# Designing a nanobody against a DUF4019 domain-containing protein from Pseudomonadota

Target sequence: MYTHLRLIFITLFFLSGCITQADQQQEADKIINDLHQAIQQKQWDAATQLFNPDFFKTEPKKHWQQQFGLLQEKLGEITGFHIASKSKDPRFGGDFYIYIISVRHEHGFSHETVTLFKSLDDKPLAISGYQIKAQRNP

Starting nanobody, numbered sequentially along the chain: QVQLVESGGGLVQAGGSLRLSCAASGSVGIILYAGWYRQAPGKQRELVAAIIFNGLIKYADSVKGRFTLSRDNAKNTVYLQMNSLKPEDTAVYYCNVLSAGNYWGQGTQVTVSS

In silico complex, binder last:
């Protein structure tokens, strides 16, 4: 009777570890989708809340937002996006999730790279790196 | 179009010092991870020191107490101060920077003569 209880505790320990890894991948995908919905609807407060706040200490929110106005002048409104690739890049101190994204506009495409970071501490997964540029060879 | 410019390598006598610099140019954005790696002839590339944007730093055991990693975020530059250099520190040193993308320098030679 006591032996069966000890086996149950060992099994629960394994399940806890596996759940943590799977949840981070699905959460990264959700953040990418939420980001693009917010950008497309010009809900800039919602978009910037997905970022690590430190991102905007070196690139102010207003400057970050203005780049989409410049893209709209060149390429028209955003009409959708496609994840071209994604990867998990483990480093000491945490995991990076790197997304390469093709953003469709009315008159062309832009190339977007989004990097999310999950530290080993309790801080949530958040966007920590972002770049978008008009694609040169449509 | 991010470019990494490494500098500060060269020839130095054992016990001497060198300071390596890695400057990221262009629209690099916020540097999330920066590290120095080294590769000696006939050996695999190994991590020497790295820093992530939250302030955590790791050193290889072989360099602890002798090397100091630092960064200047305003200049997008990462430094490796190498003190008390030994002949076994002889290698090509490579800078690695992760921001929106993952970038590597071309390497700088460090030679420590006995």
């Amino acid at each position: 009777m006591y032996t069966h209880l000890r086996l149950i505790f060992i099994t629960l320990f394994f399940l806890s570890g596996c759940i943590t890894q799977a949840d981070q991948q699905q959460e990264a995908d959700k953040i990418i989708n939420d980001l693009h919905q917010a950008i497309q609807q010009k809900q800039w407060d919602a978009a910037t809340q997905l970022f690590n706040p430190d991102f905007f200490k070196t690139e102010p929110k207003k400057h970050w937002q203005q780049q989409f106005g410049l893209l709209q002048e060149k390429l028209g409104e955003i009409t959708g996006f496609h994840i071209a690739s994604k990867s998990k890049d483990p480093r000491f101190g945490g995991d990076f999730y790197i997304y390469i994204i093709s953003v469709r506009h009315e008159h062309g495409f832009s190339h977007e790279t989004v990097t999310l970071f999950k530290s080993l501490d309790d801080k949530p997964l958040a966007i920590s790196g972002y770049q978008i540029k008009a694609q040169r060879n449509p | 179009q991010v470019q990494l410019v490494e500098s500060g390598g060269g020839l130095v006598q054992a016990g001497g010092s060198l300071r390596l610099s890695c400057a990221a140019s262009g629209s690099v954005g916020i540097i999330l991870y920066a590290g120095w790696y080294r590769q000696a002839p006939g050996k695999q590339r190994e991590l020497v020191a790295a820093i992530i944007f939250n302030g955590l730093i790791k050193y290889a055991d072989s360099v602890k107490g002798r090397f100091t990693l630092s960064r200047d975020n305003a200049k997008n530059t990462v430094y490796l101060q190498m003190n008390s250099l030994k002949p076994e520190d002889t290698a090509v040193y490579y800078c690695n920077v992760l921001s929106a993308g993952n970038y590597w320098g071309q390497g700088t030679q460090v030679t420590v003569s006995s």

All structures here were computed, and every judgment of binding rests on an assessment of those modelled interfaces, not on measurement.

## The aromatic patch and Arg91

The first trial put tryptophan in place of Ile52, a binder residue in CDR2 that lay against the target's Phe92, Gly93 and Phe117. Predicted affinity fell sharply. The variant could not be placed reliably on the target, so its contacts were unknown. The large, rigid indole probably did not fit a space that suited a compact aliphatic group. The starting sequence remained the working design.

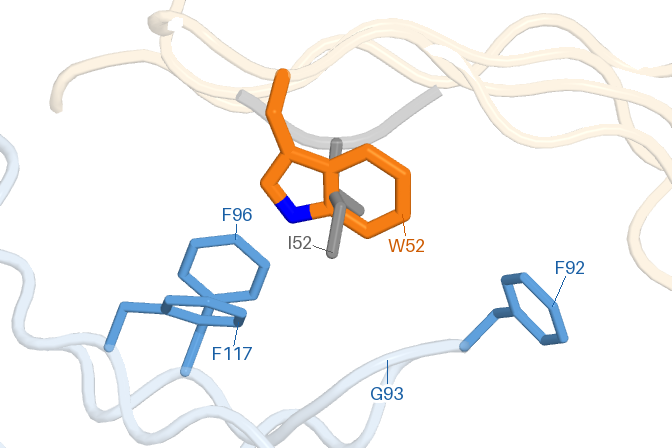
Tryptophan in place of binder Ile52 near target Phe92, Gly93, Phe96 and Phe117, with the old side chain in gray, the new one in orange and target residues in blue. In every panel, a dashed line is a polar contact in that particular model; a bond that most other predictions lack is treated as absent in the text.

The second trial placed tryptophan at the binder's Asn96, a CDR3 residue that formed a hydrogen bond with the target's Arg91. The calculation strongly disfavored it and again gave no dependable binding geometry. Asparagine offers an oxygen to accept a hydrogen bond from arginine, whereas tryptophan lacks one and is much bulkier. Either difference could have mattered, and Asn96 was kept.

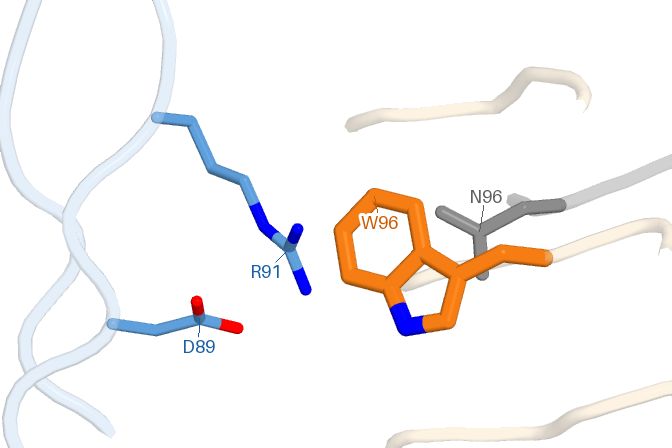
Tryptophan in place of binder Asn96, with target Asp89 and Arg91.

## CDR1 and its neighbors

The third trial combined tyrosine in place of Leu32 with isoleucine in place of Leu56. The binder's Leu32, in CDR1, rested on the target's strand residues Phe96, Thr115 and Ser128, while its Leu56, in CDR2, only grazed Phe92 and Gly93. The pair brought a large predicted loss and was discarded. Tyr32 touched target Ser128 and hydrogen-bonded to its backbone but left Phe96 and Thr115, and Ile56 settled against Phe92. Elsewhere, binder Ala50 lost contact with target Phe92, and binder Ile52 with Phe117. The tyrosine may have disturbed the surrounding fit, although this trial could not separate the two replacements.

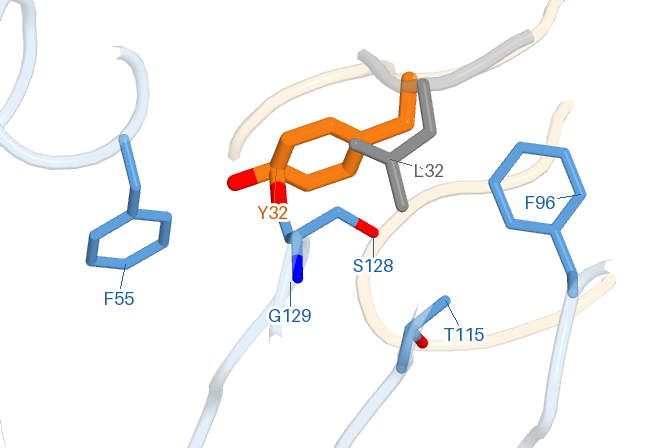
Tyrosine in place of binder Leu32, with target Phe55, Phe96, Thr115, Ser128 and Gly129.

In the fourth trial, the binder received histidine in place of Leu32 and glutamine in place of Ala100. That CDR3 alanine had touched the target's Thr113, Tyr130 and Gln131, and its backbone had hydrogen-bonded to Thr115. The variant underperformed in silico and was set aside. His32 stayed against target Phe96 and Thr115, hydrogen-bonding to the latter, but lost Ser128. Gln100 gave up the alanine's contacts and merely brushed the target's Ile100, and binder Ile52 lost Gly93. Both new side chains were more polar than the old ones, and either could have upset a snug fit.

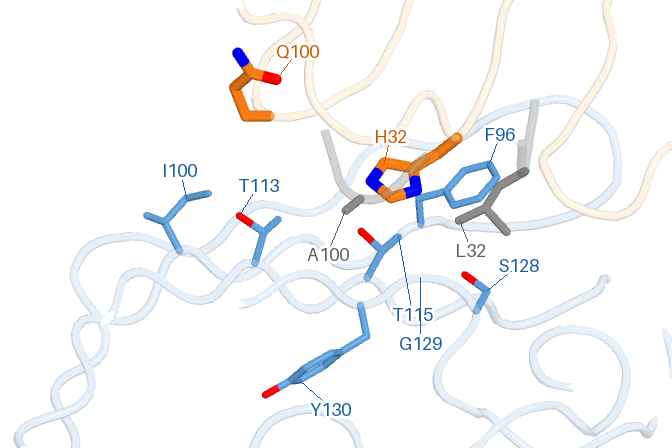
Histidine in place of binder Leu32 and glutamine in place of Ala100, with target Phe96, Ile100, Thr113, Thr115, Ser128, Gly129 and Tyr130.

The fifth trial put arginine in place of the binder's Ile30, which leaned from CDR1 onto Phe55 in a target helix. Predicted affinity rose, and this variant became the working design. Arg30 still lay against Phe55, so the contacts alone did not explain the gain. Arginine can cover an aromatic ring with its long side chain while presenting a positive tip, which plausibly suited a helix that also carried Asp54 and Thr58.

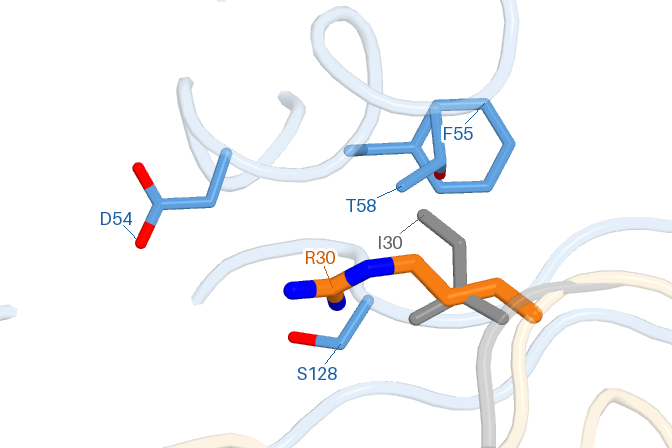
Arginine in place of binder Ile30, with target Asp54, Phe55, Thr58 and Ser128.

The sixth trial paired arginine in place of Tyr33 with histidine in place of Ile52. The binder's Tyr33 had contacted the target's Arg91, Phe92 and Phe96, and its Ile52 had met Phe92, Gly93 and Phe117. This variant was predicted to bind far more weakly, and no trustworthy complex emerged. Arg33 may have been repelled by target Arg91, and both replacements brought more polar groups to a hydrophobic patch. Their separate effects were unknown, and neither was retained.

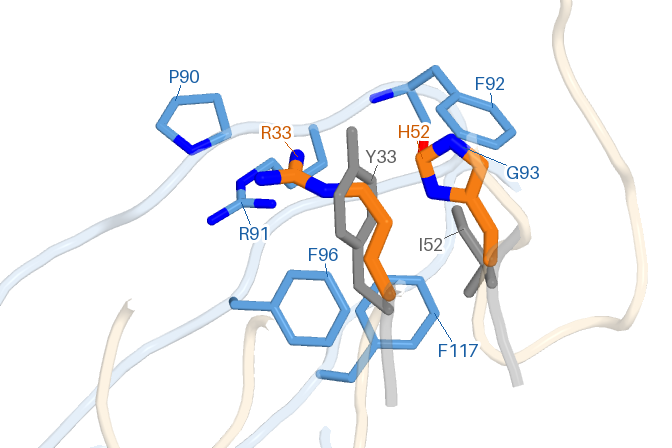
Arginine in place of binder Tyr33 and histidine in place of Ile52, laid onto the earlier design's pose beside target Pro90, Arg91, Phe92, Gly93, Phe96 and Phe117.

The seventh trial tested phenylalanine alone in place of the binder's Leu32, against target Phe96, Thr115 and Ser128. A large predicted loss followed, so leucine stayed. Phe32 reached Phe96 and Ser128 but not Thr115, and binder Phe53 lost its own contact with Ser128. Because phenylalanine is also hydrophobic, the likely difficulty was shape: a broad, flat ring could not sit where the branched leucine had.

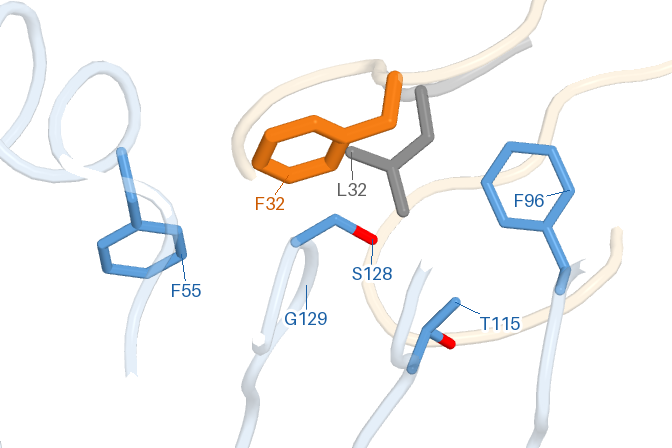
Phenylalanine in place of binder Leu32, with target Phe55, Phe96, Thr115, Ser128 and Gly129.

## CDR2 around Phe117 and Phe92

The eighth trial put tryptophan in place of the binder's Phe53, which bridged the target's Phe117 and Ser128. The calculation disfavored the replacement, and it was dropped. Trp53 held on to Phe117 but no longer touched Ser128. The larger ring system apparently could not lie against both at once.

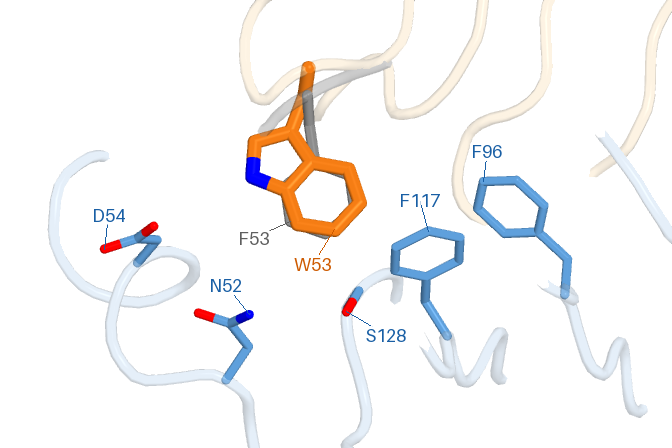
Tryptophan in place of binder Phe53, with target Asn52, Asp54, Phe96, Phe117 and Ser128.

The ninth trial used isoleucine alone in place of the binder's Leu56, which had only glancing contact with target Phe92 and Gly93. Predicted affinity was essentially unchanged, and the working design kept leucine. Ile56 just skimmed Phe92, while binder Arg30 gained a hydrogen bond to target Thr58. Exchanging similar side chains at the rim probably altered little. This result also suggested that Tyr32 had caused most of the predicted loss in the third trial.

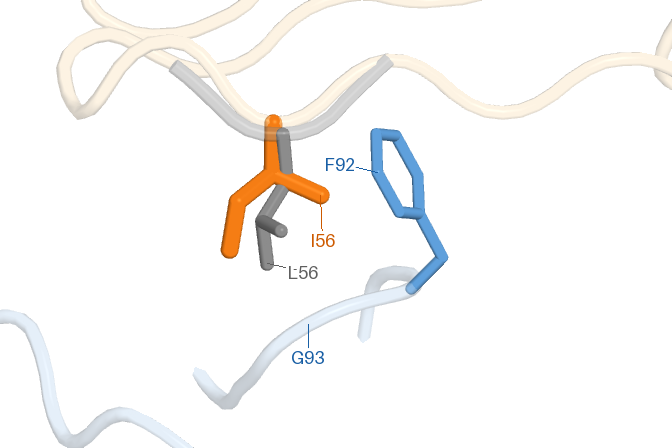
Isoleucine in place of binder Leu56, with target Phe92 and Gly93.

In the tenth trial, histidine took the place of the binder's Lys58, a CDR2 residue lying against Phe92 in a target loop. The variant outperformed the working design in silico and succeeded it. His58 kept the contact with Phe92, and the hydrogen bond from binder Arg30 to target Thr58 appeared again. That bond had accompanied no predicted gain in the previous trial, so it was an unlikely explanation by itself. More plausibly, the compact imidazole made a better partner for the phenyl ring than a flexible, charged lysine did.

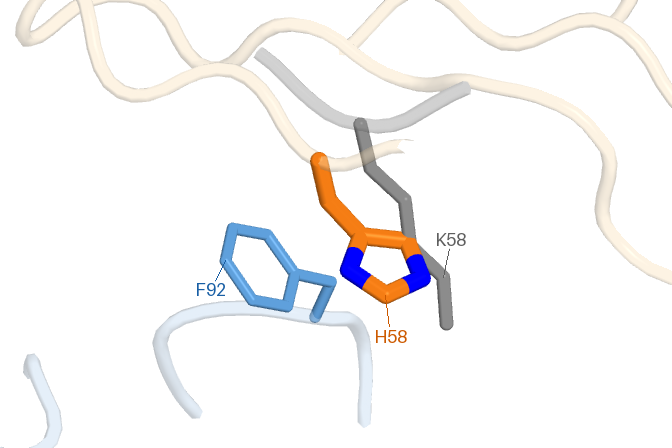
Histidine in place of binder Lys58, with target Phe92.

## The strand face and the adjoining helix

The eleventh trial returned to phenylalanine in place of the binder's Leu32, which now touched target Gly129 as well as Phe96, Thr115 and Ser128. Predicted affinity fell, and the replacement was not adopted. Phe32 kept Phe96 and Ser128 but exchanged Thr115 and Gly129 for the target's Asn52 and Phe117. Binder Arg30 shifted from target Phe55 toward Thr58, binder Phe53 left Ser128 for Asn52 and Asp54, and binder Ile52 lost Gly93. The ring seemed to be accommodated only by displacing its neighbors.

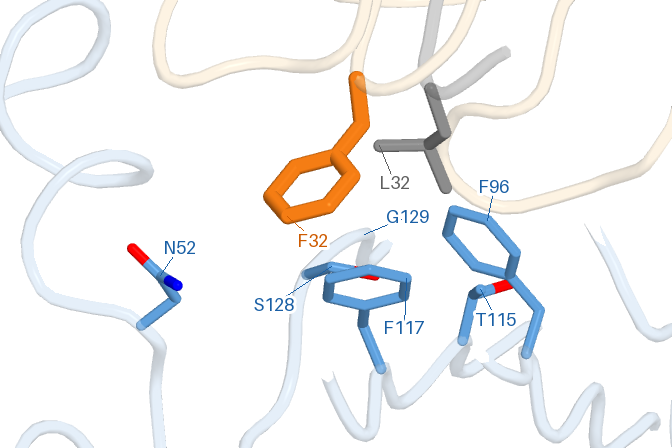
Phenylalanine in place of binder Leu32, with target Asn52, Phe96, Thr115, Phe117, Ser128 and Gly129.

The twelfth trial put histidine in place of the same binder leucine, this time with no accompanying replacement. The result was a large predicted loss, leaving the working design unchanged. His32 touched target Phe96 and Thr115 and hydrogen-bonded to both the side chain and backbone of Ser128, but lost Gly129. The backbone of binder Ser99 also bonded to target Thr115. These added bonds evidently did not compensate. Together with the tyrosine and phenylalanine variants, this suggested that the site suited leucine's shape better than a ring, whether polar or not.

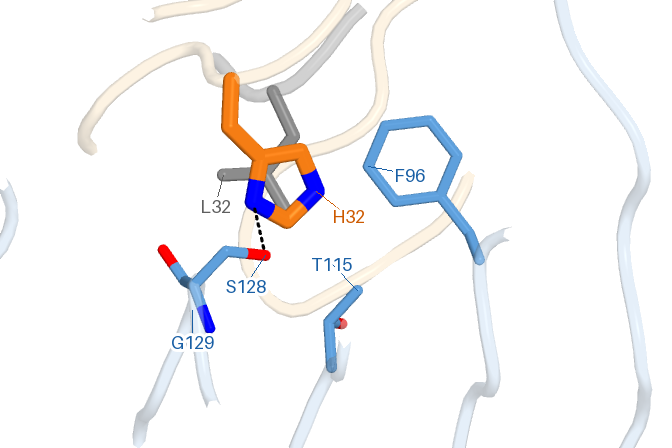
Histidine in place of binder Leu32, with target Phe96, Thr115, Ser128 and Gly129.

The thirteenth trial placed serine at the binder's Ile52, which still met target Phe92, Gly93 and Phe117. The variant was predicted to bind more weakly, and isoleucine was retained. Ser52 reached only Phe92. Binder Arg30 left target Phe55 and Thr58 for Asp54, and binder Leu32 lost Gly129, although binder Ser99 and Ala100 gained contacts with Thr115 and Thr113, respectively. Serine probably left the hydrophobic space underfilled. Since tryptophan had also been disfavored, a medium-sized aliphatic group appeared to fit best.

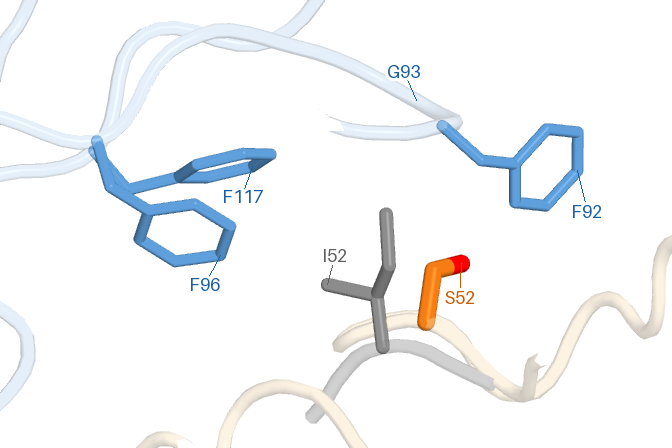
Serine in place of binder Ile52, with target Phe92, Gly93, Phe96 and Phe117.

The fourteenth trial put isoleucine back in place of the binder's Arg30, which lay against target Phe55 and hydrogen-bonded to Thr58. Predicted affinity dropped steeply, so arginine stayed. Ile30 touched both target residues but could not form the hydrogen bond. Binder Leu32 lost Gly129, while binder Ala100 regained its contact with Thr113 and its backbone bond to Thr115. As in the fifth trial, the helix seemed to prefer a long side chain with a charged tip to a purely hydrophobic one.

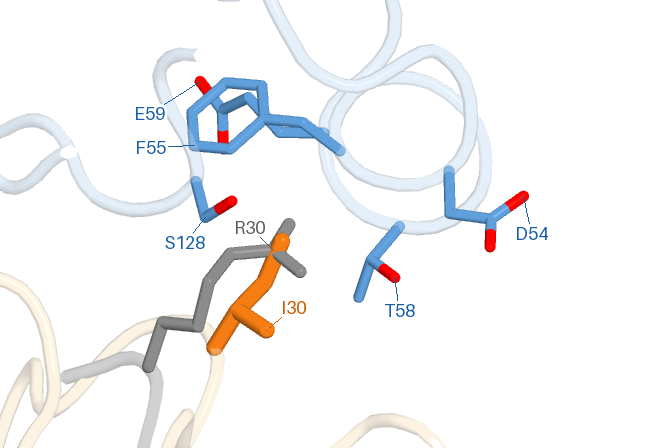
Isoleucine in place of binder Arg30, with target Asp54, Phe55, Thr58, Glu59 and Ser128.

## The surroundings of Arg91 and Phe92

The fifteenth trial combined lysine in place of Leu56 with aspartate in place of Asn102. The binder's Leu56 now lay against target Phe92, and its Asn102, in CDR3, hydrogen-bonded to target Arg91. The calculation favored the pair, and both entered the working design. Lys56 formed a salt bridge with the target's loop residue Asp121. Asp102 formed one with Arg91, although it also came close to the like-charged target Asp89, and binder Ile52 lost Gly93. Charge pairing probably outweighed these costs, but neither replacement was tested alone, so the credit could not be divided.

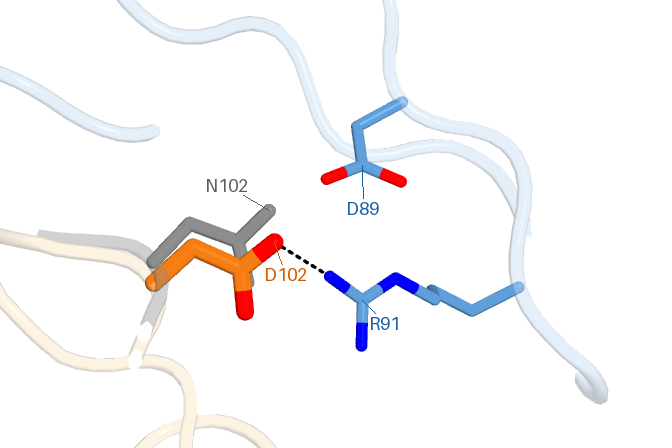
Aspartate in place of binder Asn102, with target Asp89 and Arg91.

The sixteenth trial put methionine in place of the binder's Leu98, a CDR3 residue resting on target Phe96. The variant underperformed in silico and was not kept. Met98 maintained the Phe96 contact and also reached target Arg91, so the contacts did not account for the predicted loss. Its greater flexibility may have made it more costly to hold in place.

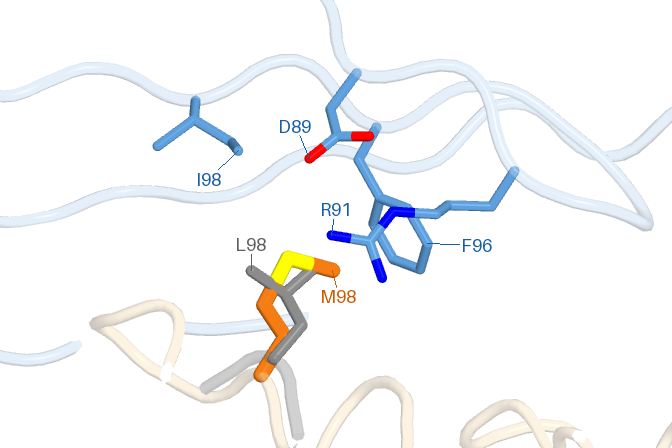
Methionine in place of binder Leu98, with target Asp89, Arg91, Phe96 and Ile98.

## The interface as a whole

The best design overall came from the fifteenth trial and differed from the start at Arg30, Lys56, His58 and Asp102. It was predicted to bind far more tightly than the starting nanobody, and its interface was modelled with confidence.

Final sequence: QVQLVESGGGLVQAGGSLRLSCAASGSVGRILYAGWYRQAPGKQRELVAAIIFNGKIHYADSVKGRFTLSRDNAKNTVYLQMNSLKPEDTAVYYCNVLSAGDYWGQGTQVTVSS

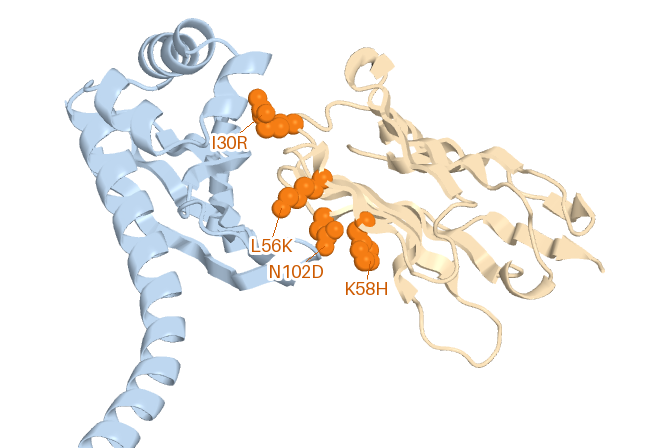
The final complex, with the target in pale blue, the binder in pale orange and the side chains that differ from the start as orange spheres.

The predictions favored a closely fitted hydrophobic center over the target's Phe92, Phe96 and Phe117. In the binder, this meant branched aliphatic side chains at Leu32, Ile52 and Leu98, and phenylalanine at position 53. Binder Tyr33 and the small Ala100 also contributed contacts, though each was replaced only alongside another residue.

Around that center, the calculation preferred polar and charged binder residues: Arg30 against the target's Phe55 and Thr58, His58 against Phe92, and Asn96 bonded to Arg91. Lys56 and Asp102, facing target Asp121 and Arg91, were favored as a pair.

On this evidence, the replacements to avoid were rings at binder position 32, tryptophan at 52, 53 or 96, serine at 52, methionine at 98 and isoleucine at 30. The predictions favored preserving the fit of the center, even over extra hydrogen bonds there, while matching the aromatic and charged groups at its edge.